The target is SoxR, a bacterial redox-sensitive transcriptional activator.

Target sequence: MTSLAPDADVLTIGELAERSGVPASALRFYERQGLIRSRRTSGNQRRYTRATLRQVAFIKASQSVGIPLDDIGGVLAFLPADTAPTQEFWERASACWKDMLNVRIKRMVRMRDLFTECIGCGCLSFDQCALINPGDKLSRHGPGPRRLLKD

Starting binder sequence: SAEALAAILRLILSQGLRKEAIFFFFYVFDEFGSDDDDDDDDEELEKKLMNMTDDQFVELFEKKLNS

Modelled complex:
Amino acid sequence: MTSLAPDADVLTIGELAERSGVPASALRFYERQGLIRSRRTSGNQRRYTRATLRQVAFIKASQSVGIPLDDIGGVLAFLPADTAPTQEFWERASACWKDMLNVRIKRMVRMRDLFTECIGCGCLSFDQCALINPGDKLSRHGPGPRRLLKD
Amino acid sequence: SAEALAAILRLILSQGLRKEAIFFFFYVFDEFGSDDDDDDDDEELEKKLMNMTDDQFVELFEKKLNS
Repeated sequence: MTSLAPDADVLTIGELAERSGVPASALRFYERQGLIRSRRTSGNQRRYTRATLRQVAFIKASQSVGIPLDDIGGVLAFLPADTAPTQEFWERASACWKDMLNVRIKRMVRMRDLFTECIGCGCLSFDQCALINPGDKLSRHGPGPRRLLKD
Repeated sequence: SAEALAAILRLILSQGLRKEAIFFFFYVFDEFGSDDDDDDDDEELEKKLMNMTDDQFVELFEKKLNS
């Protein structure tokens, strides 16, 4: 039975977990990663605002489509503290991640084609196969979405 | 199933997604702890999970699934 909190302005970690569908241990991990923030009572108990509930919903939705936590954290860094994500924020994050996903898709297509060329030739050595060669520049799809880097 | 969970963890780790593997660990093993006082134990465990090898991570995960 979920606990009904008639005043939902401040949530305990148990209430946040129940409403968000994220277990308490995982919420503490989000907090340690800087993805969400709590206030502490005099008894050192965590308290969260409703903005945090919406931030967790954003994190969950982003994870469900495969966005890594570091990239989620990268866009959340632009969100002012104790602020729920707006529709505009969602649209900007989605646009940023679209470019990142397109780069990953292109890389996977190139790796597929290079693997086929490596097998099809039969004469290629380990040193010539870009999929195995650690010096391949394609591996530098690195820090953060390109859109964030432009600014 | 335990086998499915371990396979998911191996997949996450194989992609170099260590933080996501740690999130998955805490998601699966949401132990019934005391109230908000477990931060130090969680932080210590997280540091261990961040620094161990993929094989050690999977071994710990499987051991905890079976306990």

All structures and binding outcomes described here are computational predictions, not measurements.

## Step 1: E43Q

E43Q, in the binder's third helix, ranks about level with the starting design, which remains the parent. Glu43 only grazes target Arg32, whereas Gln43 rests against it. Closer contact comes with the loss of a negative charge beside an arginine, and the two effects may offset each other.

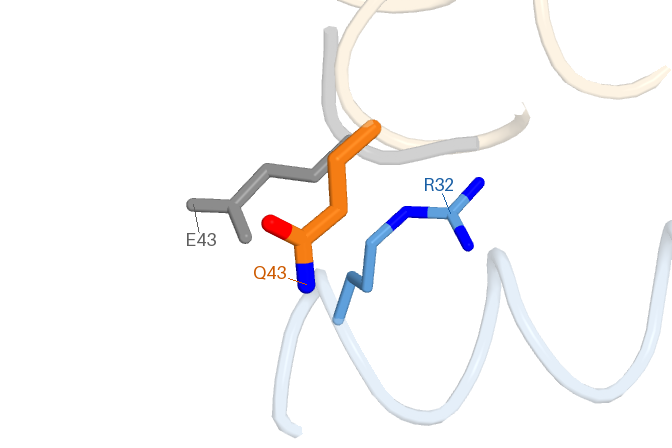
E43Q beside target Arg32, with the old side chain in gray, the new one in orange and the target in blue. The close-ups each come from a single predicted structure, whose polar contacts are dashed; the discussion ignores those that don't recur across predictions.

## Step 2: F23S

With F23S, in the second helix, the design ranks lower. Phe23 lies among Val22, Ala26, Phe29, Tyr30 and Gln63 of the target, and of these serine reaches only Phe29. A small polar side chain probably leaves this largely hydrophobic site underfilled. Elsewhere, binder Lys19 gains packing against target Gln33, while binder Asp42 loses its salt bridge to target Arg32.

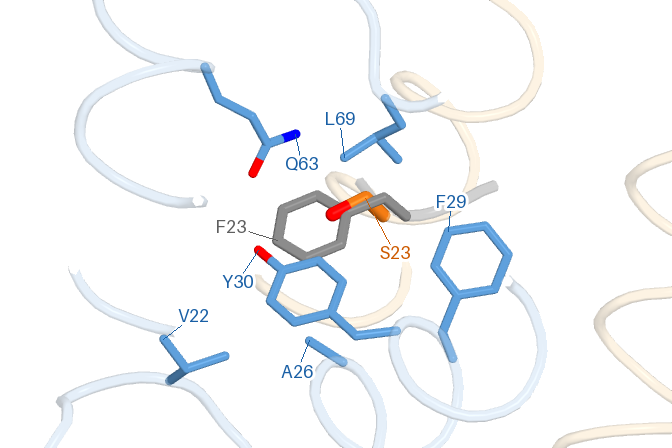
F23S among target Val22, Ala26, Phe29, Tyr30, Gln63 and Leu69.

## Step 3: E20D

E20D ranks higher and is carried forward in the new parent. From the second helix, both acids lie against target Pro68 and Leu69 and hydrogen bond to the Leu69 backbone. The differences appear elsewhere: binder Phe23 now also reaches Leu69, and binder Asp30 loses a hydrogen bond to target Ser25. Aspartate is one methylene shorter, so it may hold the helix closer while preserving the backbone bond.

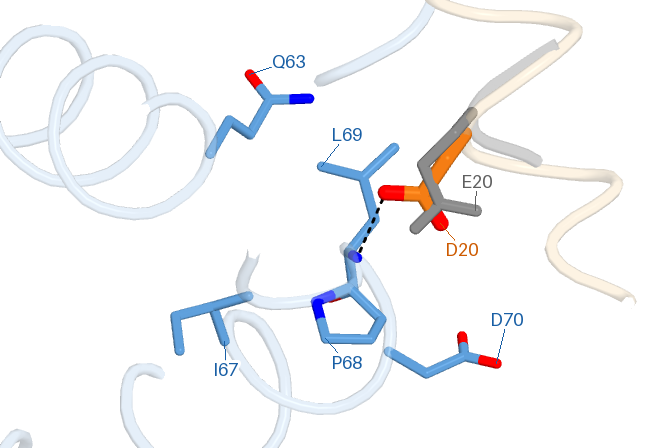
E20D with target Gln63, Ile67, Pro68, Leu69 and Asp70.

## Step 4: D20L

D20L ranks far lower than its parent. Asp20 sits against target Pro68 and Leu69, but the leucine variant cannot be placed reliably on the target. Leucine branches much as aspartate does, yet its side chain cannot hydrogen bond to the Leu69 backbone, which suggests that shape alone is insufficient here.

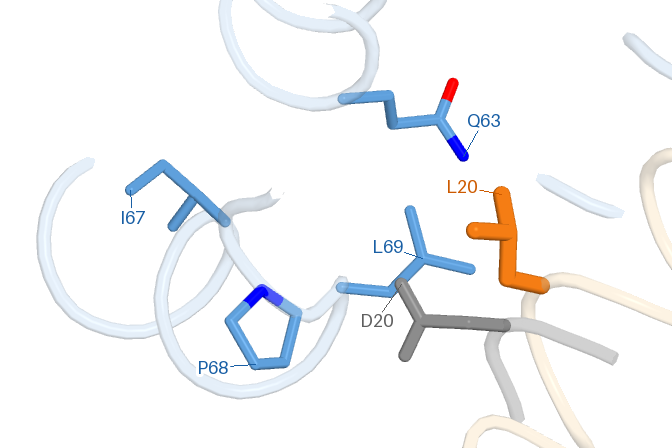
D20L with target Gln63, Ile67, Pro68 and Leu69.

## Step 5: F32L

The ranking is essentially unchanged by F32L, in the loop between the second and third helices, and the parent is kept. Phe32 leans on target Arg28, while leucine finds no lasting partner. Binder Phe26 also loses contact with target Ala26. Both contacts appear dispensable in this parent.

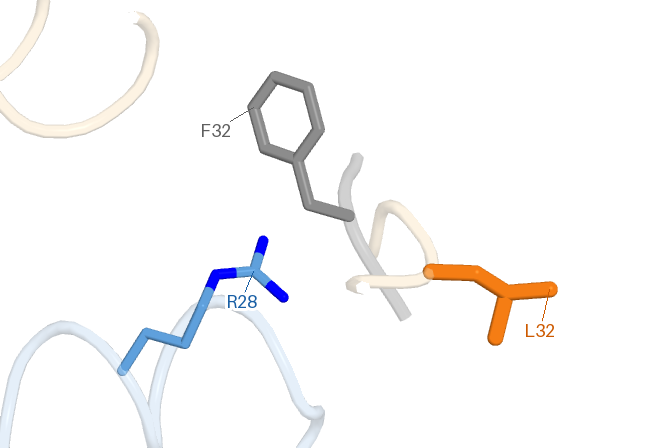
F32L beside target Arg28.

## Step 6: D30L

In the same loop, D30L ranks lower. Either side chain touches target Pro23, and binder Glu31 even gains a salt bridge to target Arg28, so the contacts do not explain the decline. One possibility is that a carboxylate better suits the nearby start of a target helix, where backbone amides tend to be exposed.

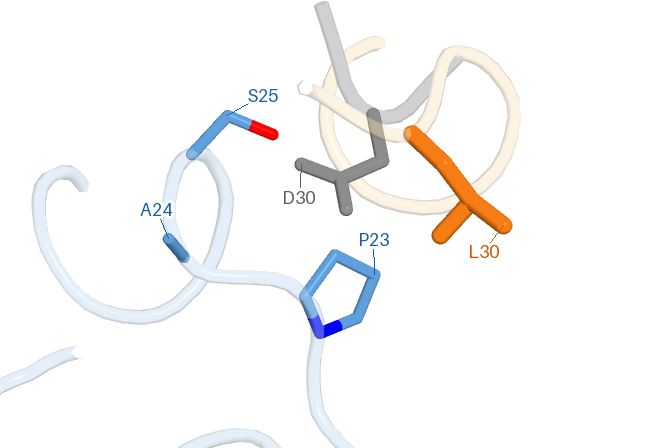
D30L with target Pro23, Ala24 and Ser25.

## Step 7: K19P

K19P, early in the second helix, ranks on a par with the parent and is not adopted. Lys19 contacts target Gln33 and Asp70, forming a salt bridge with the latter, whereas proline merely brushes this surface. The salt bridge seems to contribute little, and proline is often tolerated in the first turn of a helix.

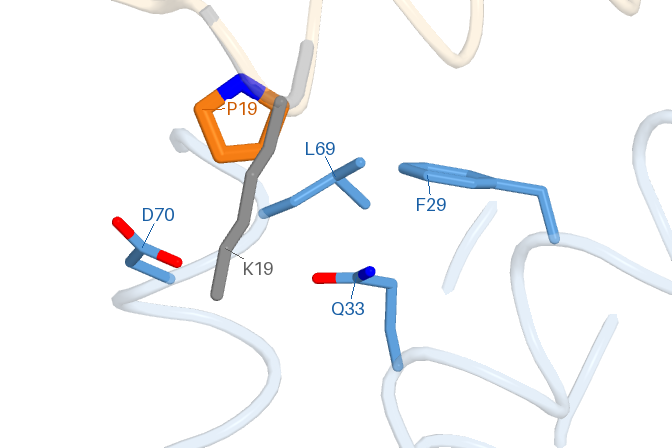
K19P with target Phe29, Gln33, Leu69 and Asp70.

## Step 8: D20V

The D20V variant ranks far lower. In place of the defined fit of Asp20 against target Pro68 and Leu69, no dependable binding arrangement emerges. Valine is a relatively poor helix former, but leucine, a good one, also fares badly. Their shared lack of a side-chain acceptor for the Leu69 backbone is the likelier cause.

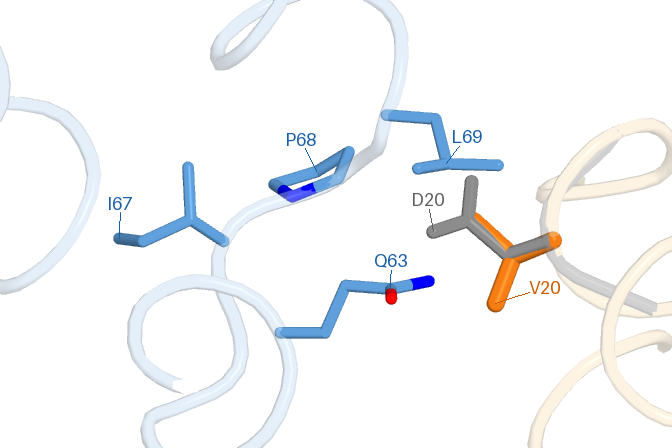
D20V, with the variant laid onto the parent's pose, near target Gln63, Ile67, Pro68 and Leu69.

## Step 9: L17M

L17M makes no appreciable difference to the ranking, so Leu17 stays. From the loop preceding the second helix, leucine and methionine both rest on target Pro68. Either of these similarly sized nonpolar side chains appears adequate to cover the proline ring.

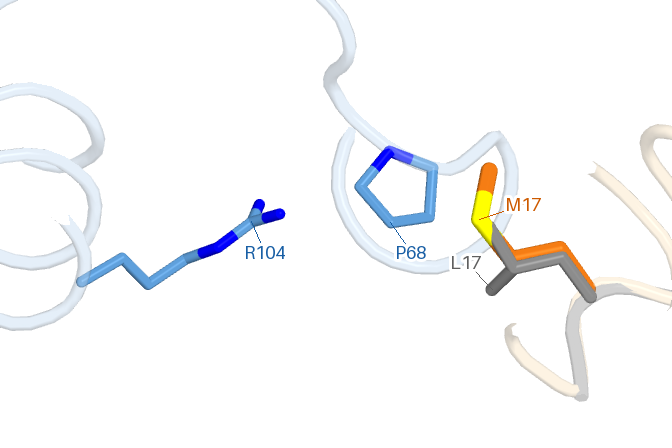
L17M with target Pro68 and Arg104.

## Step 10: D37K

The charge reversal D37K ranks about the same as the parent and is set aside. In the loop before the third helix, Asp37 forms a salt bridge with target Arg40 and a hydrogen bond with target Asn44. Lysine only skims target Gly43, Asn44 and Gln45, and binder Phe26 loses touch with target Ala26. Exposed polar pairs compete with water, which may explain why their loss is tolerated.

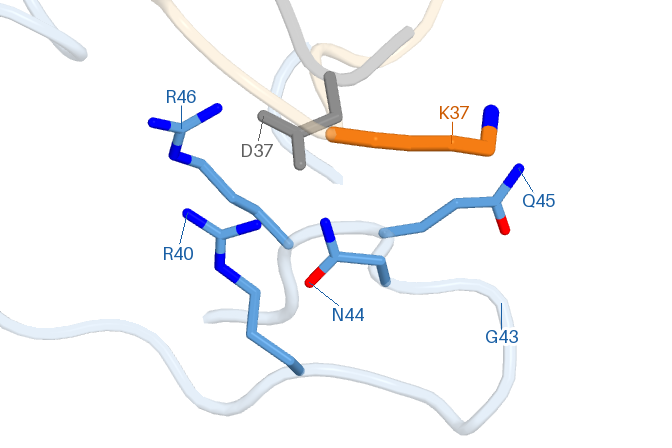
D37K with target Arg40, Gly43, Asn44, Gln45 and Arg46.

## Step 11: E46F

E46F, in the third helix, ranks lower. Glu46 lies against target Phe29, pairs with the charge of target Arg32 and hydrogen bonds to target Gln33. Phenylalanine touches all three but makes neither polar bond. Binder Phe23 and Phe26 also lose contact with target Val22 and Ala26, respectively. These losses apparently outweigh new bonds from binder Asp30 to target Ser25 and from binder Glu43 to target Arg32.

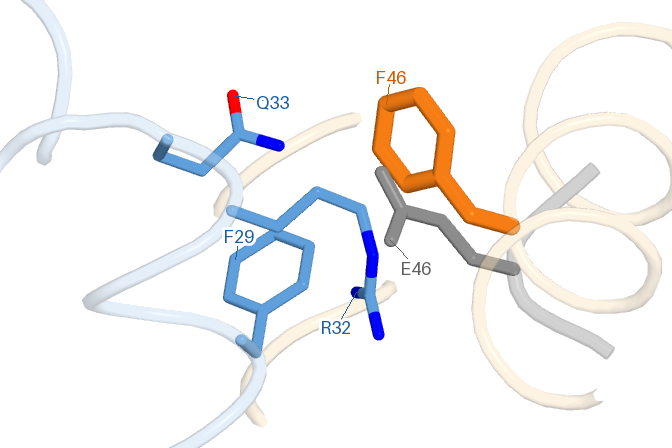
E46F against target Phe29, Arg32 and Gln33.

## Step 12: N51K

N51K leaves the ranking about where it was, and the parent stands. Neither asparagine nor lysine makes a persistent target contact from this position in the third helix, which is consistent with the neutral result.

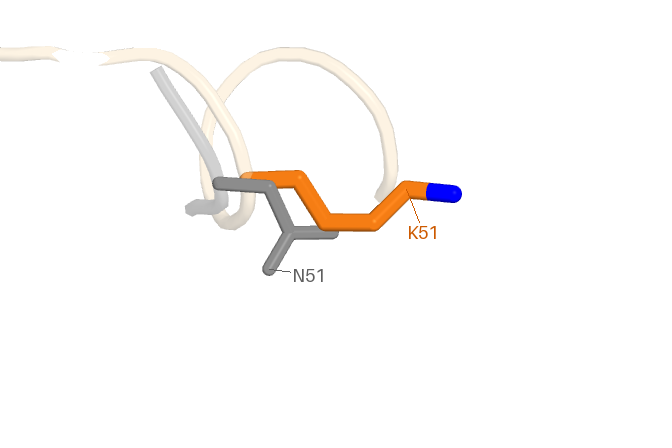
N51K, with no target residue close enough to be drawn.

## Step 13: D42F

With D42F the design ranks higher, and the parent now carries E20D+D42F. Asp42, in the third helix, forms salt bridges with target Arg28 and Arg32. Phenylalanine exchanges these for packing against target Ser25, Arg28, Phe29 and Arg32. The binder's loop also gains hydrogen bonds to Ser25, from Asp30 and from the backbones of Glu31 and Phe32.

Arginine offers an aliphatic stem and a flat guanidinium group, both suitable partners for an aromatic ring. The gain plausibly reflects the covering of this surface together with a better seated loop, despite the loss of contact between binder Phe26 and target Ala26.

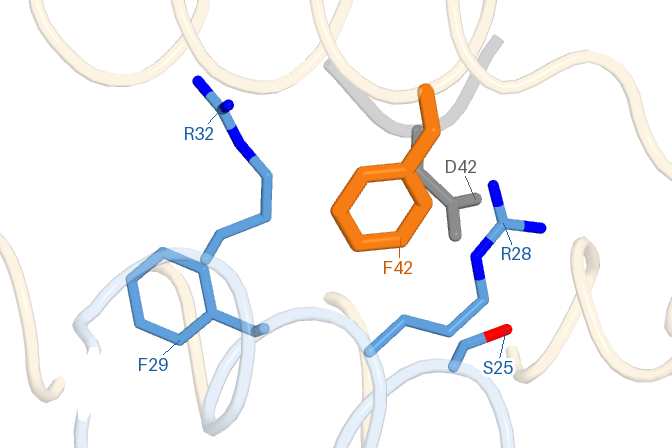
D42F among target Ser25, Arg28, Phe29 and Arg32.

## Step 14: D36P

The loop substitution D36P ranks lower than the new parent. Asp36 has no stable target contact, whereas the Pro36 backbone hydrogen bonds to target Arg28 and Arg46. Binder Phe26 and Asp37 also gain contacts, but binder Phe32 and Asp35 lose their packing against target Arg28 and Gln45, respectively. Proline restricts the backbone and may impose a loop shape that costs more than the added bonds return.

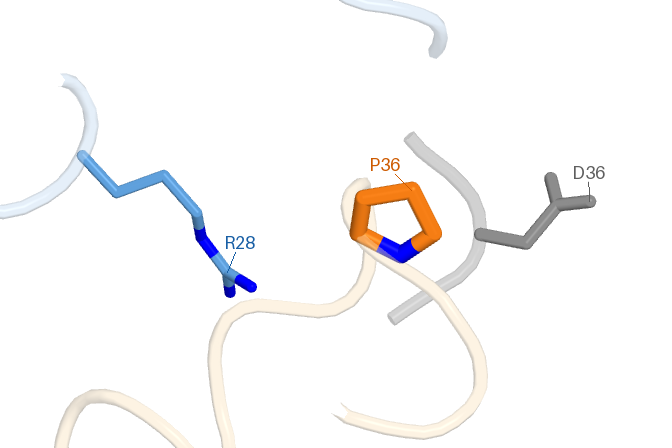
D36P near target Arg28, with the parent binder laid onto the new pose.

## Step 15: F32I

F32I ranks lower. In this parent, Phe32 rests against target Arg28 while its backbone hydrogen bonds to target Ser25 and Arg28. Isoleucine retains only the Ser25 bond. Its β-branched side chain may suit the loop less well, and renewed contact between binder Phe26 and target Ala26 does not appear to compensate.

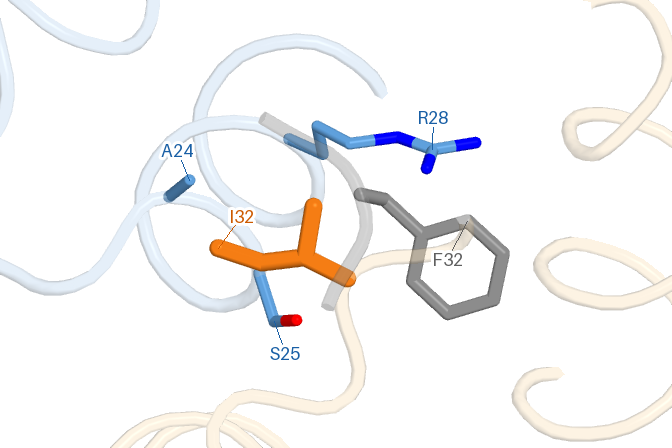
F32I with target Ala24, Ser25 and Arg28.

## Step 16: D35A

D35A ranks roughly even with the parent and is not retained. Asp35, in the same loop, touches target Gln45 and forms a salt bridge with target Arg47. Alanine gives up both and gains a backbone hydrogen bond to target Arg28. Either the exchange is balanced or these contacts matter little.

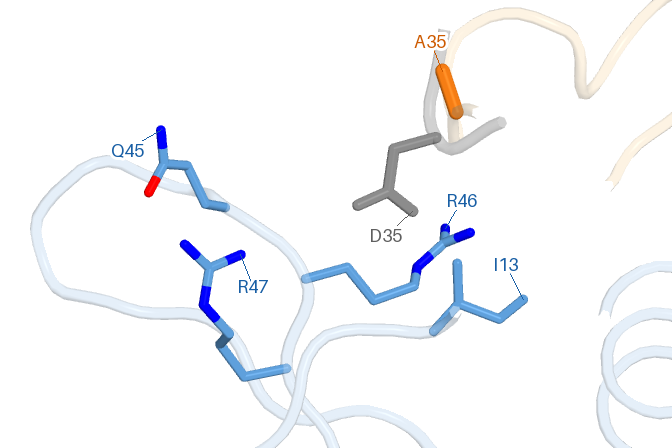
D35A with target Ile13, Gln45, Arg46 and Arg47.

## Step 17: F32N

The design carrying F32N ranks lower. Asparagine keeps neither the packing of Phe32 against target Arg28 nor its backbone bonds to target Ser25 and Arg28, although binder Phe26 regains target Ala26 and binder Asp35 forms a backbone bond with target Arg46. Phenylalanine may help position the loop for its bonds. The neutral F32L result comes from an earlier parent that lacks those Phe32 backbone bonds, so the difference could reflect either context or side chain.

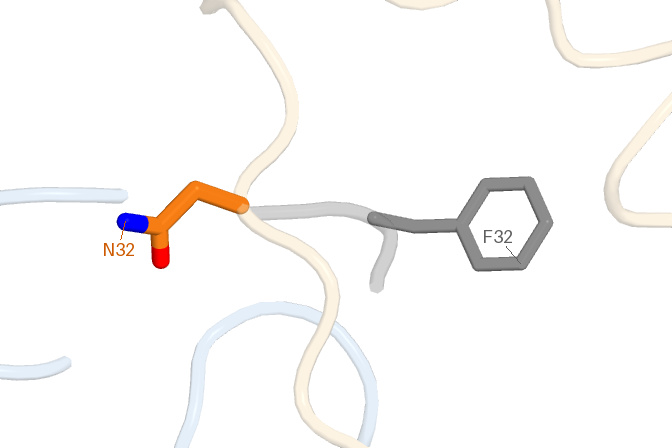
F32N, with the parent binder laid onto the new pose and no target residue near enough to be drawn.

## Step 18: K19R

No clear change in rank follows K19R, and Lys19 is kept. Arginine preserves the hydrogen bond to target Gln33 and the salt bridge to target Asp70, though not lysine's packing against them. Taken with K19P, this suggests a permissive position.

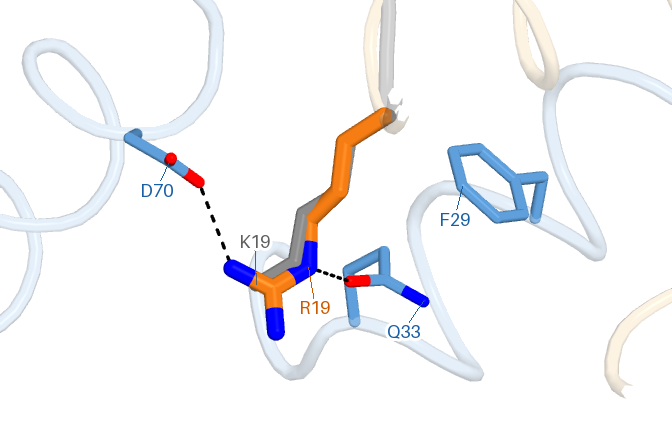
K19R with target Phe29, Gln33 and Asp70.

## Step 19: D20M

D20M ranks far lower. Methionine makes only a glancing contact with target Gln63, giving up aspartate's packing against target Pro68 and Leu69 and its bond to the Leu69 backbone. Binder Phe23 also loses Leu69, and binder Phe32 loses its backbone bond to target Arg28, while binder Asp35 gains a bond to the backbone of target Ile13. Even a flexible nonpolar side chain seems unable to replace the carboxylate.

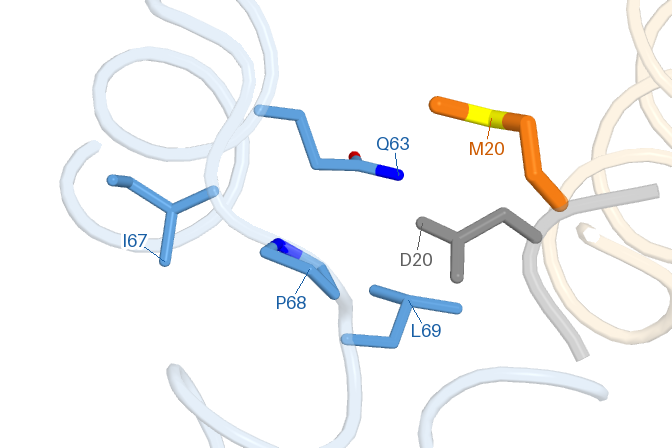
D20M with target Gln63, Ile67, Pro68 and Leu69.

## The resulting design

The best design carries E20D+D42F and ranks far higher than the starting binder, with a confidently predicted interface.

Final binder sequence: SAEALAAILRLILSQGLRKDAIFFFFYVFDEFGSDDDDDDDFEELEKKLMNMTDDQFVELFEKKLNS

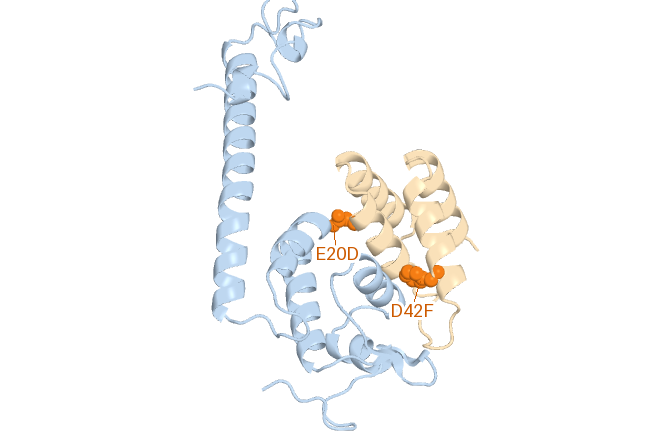
The final complex, with the target in pale blue, the binder in pale orange and the side chains introduced by E20D+D42F as orange spheres.

## What the predictions favor against SoxR

The strongest predicted preference is for a side chain at binder position 20 that can accept a hydrogen bond from the backbone of target Leu69. Aspartate ranks above glutamate, whereas leucine, valine and methionine carry large penalties.

The predictions also favor aromatic packing along the target helix that bears Phe29. Binder Phe23 fills the site beside target Val22, Ala26 and Tyr30, and binder Phe42 covers target Ser25, Arg28, Phe29 and Arg32. Binder Ile22, Phe26 and Tyr27 extend this surface, although no substitution tests them. In the final background, phenylalanine is also preferred to isoleucine or asparagine at binder position 32, beside target Arg28.

The value of an acid depends on its setting. Binder Asp30, at the start of that target helix, and binder Glu46, beside target Arg32 and Gln33, outrank their hydrophobic replacements, whereas the salt bridges from binder positions 19, 35 and 37 can each be lost with little effect. The predictions therefore favor keeping acids at positions 20, 30 and 46 and aromatic rings at 23, 32 and 42, while avoiding nonpolar replacements for those acids, a small polar residue at 23 and proline at 36.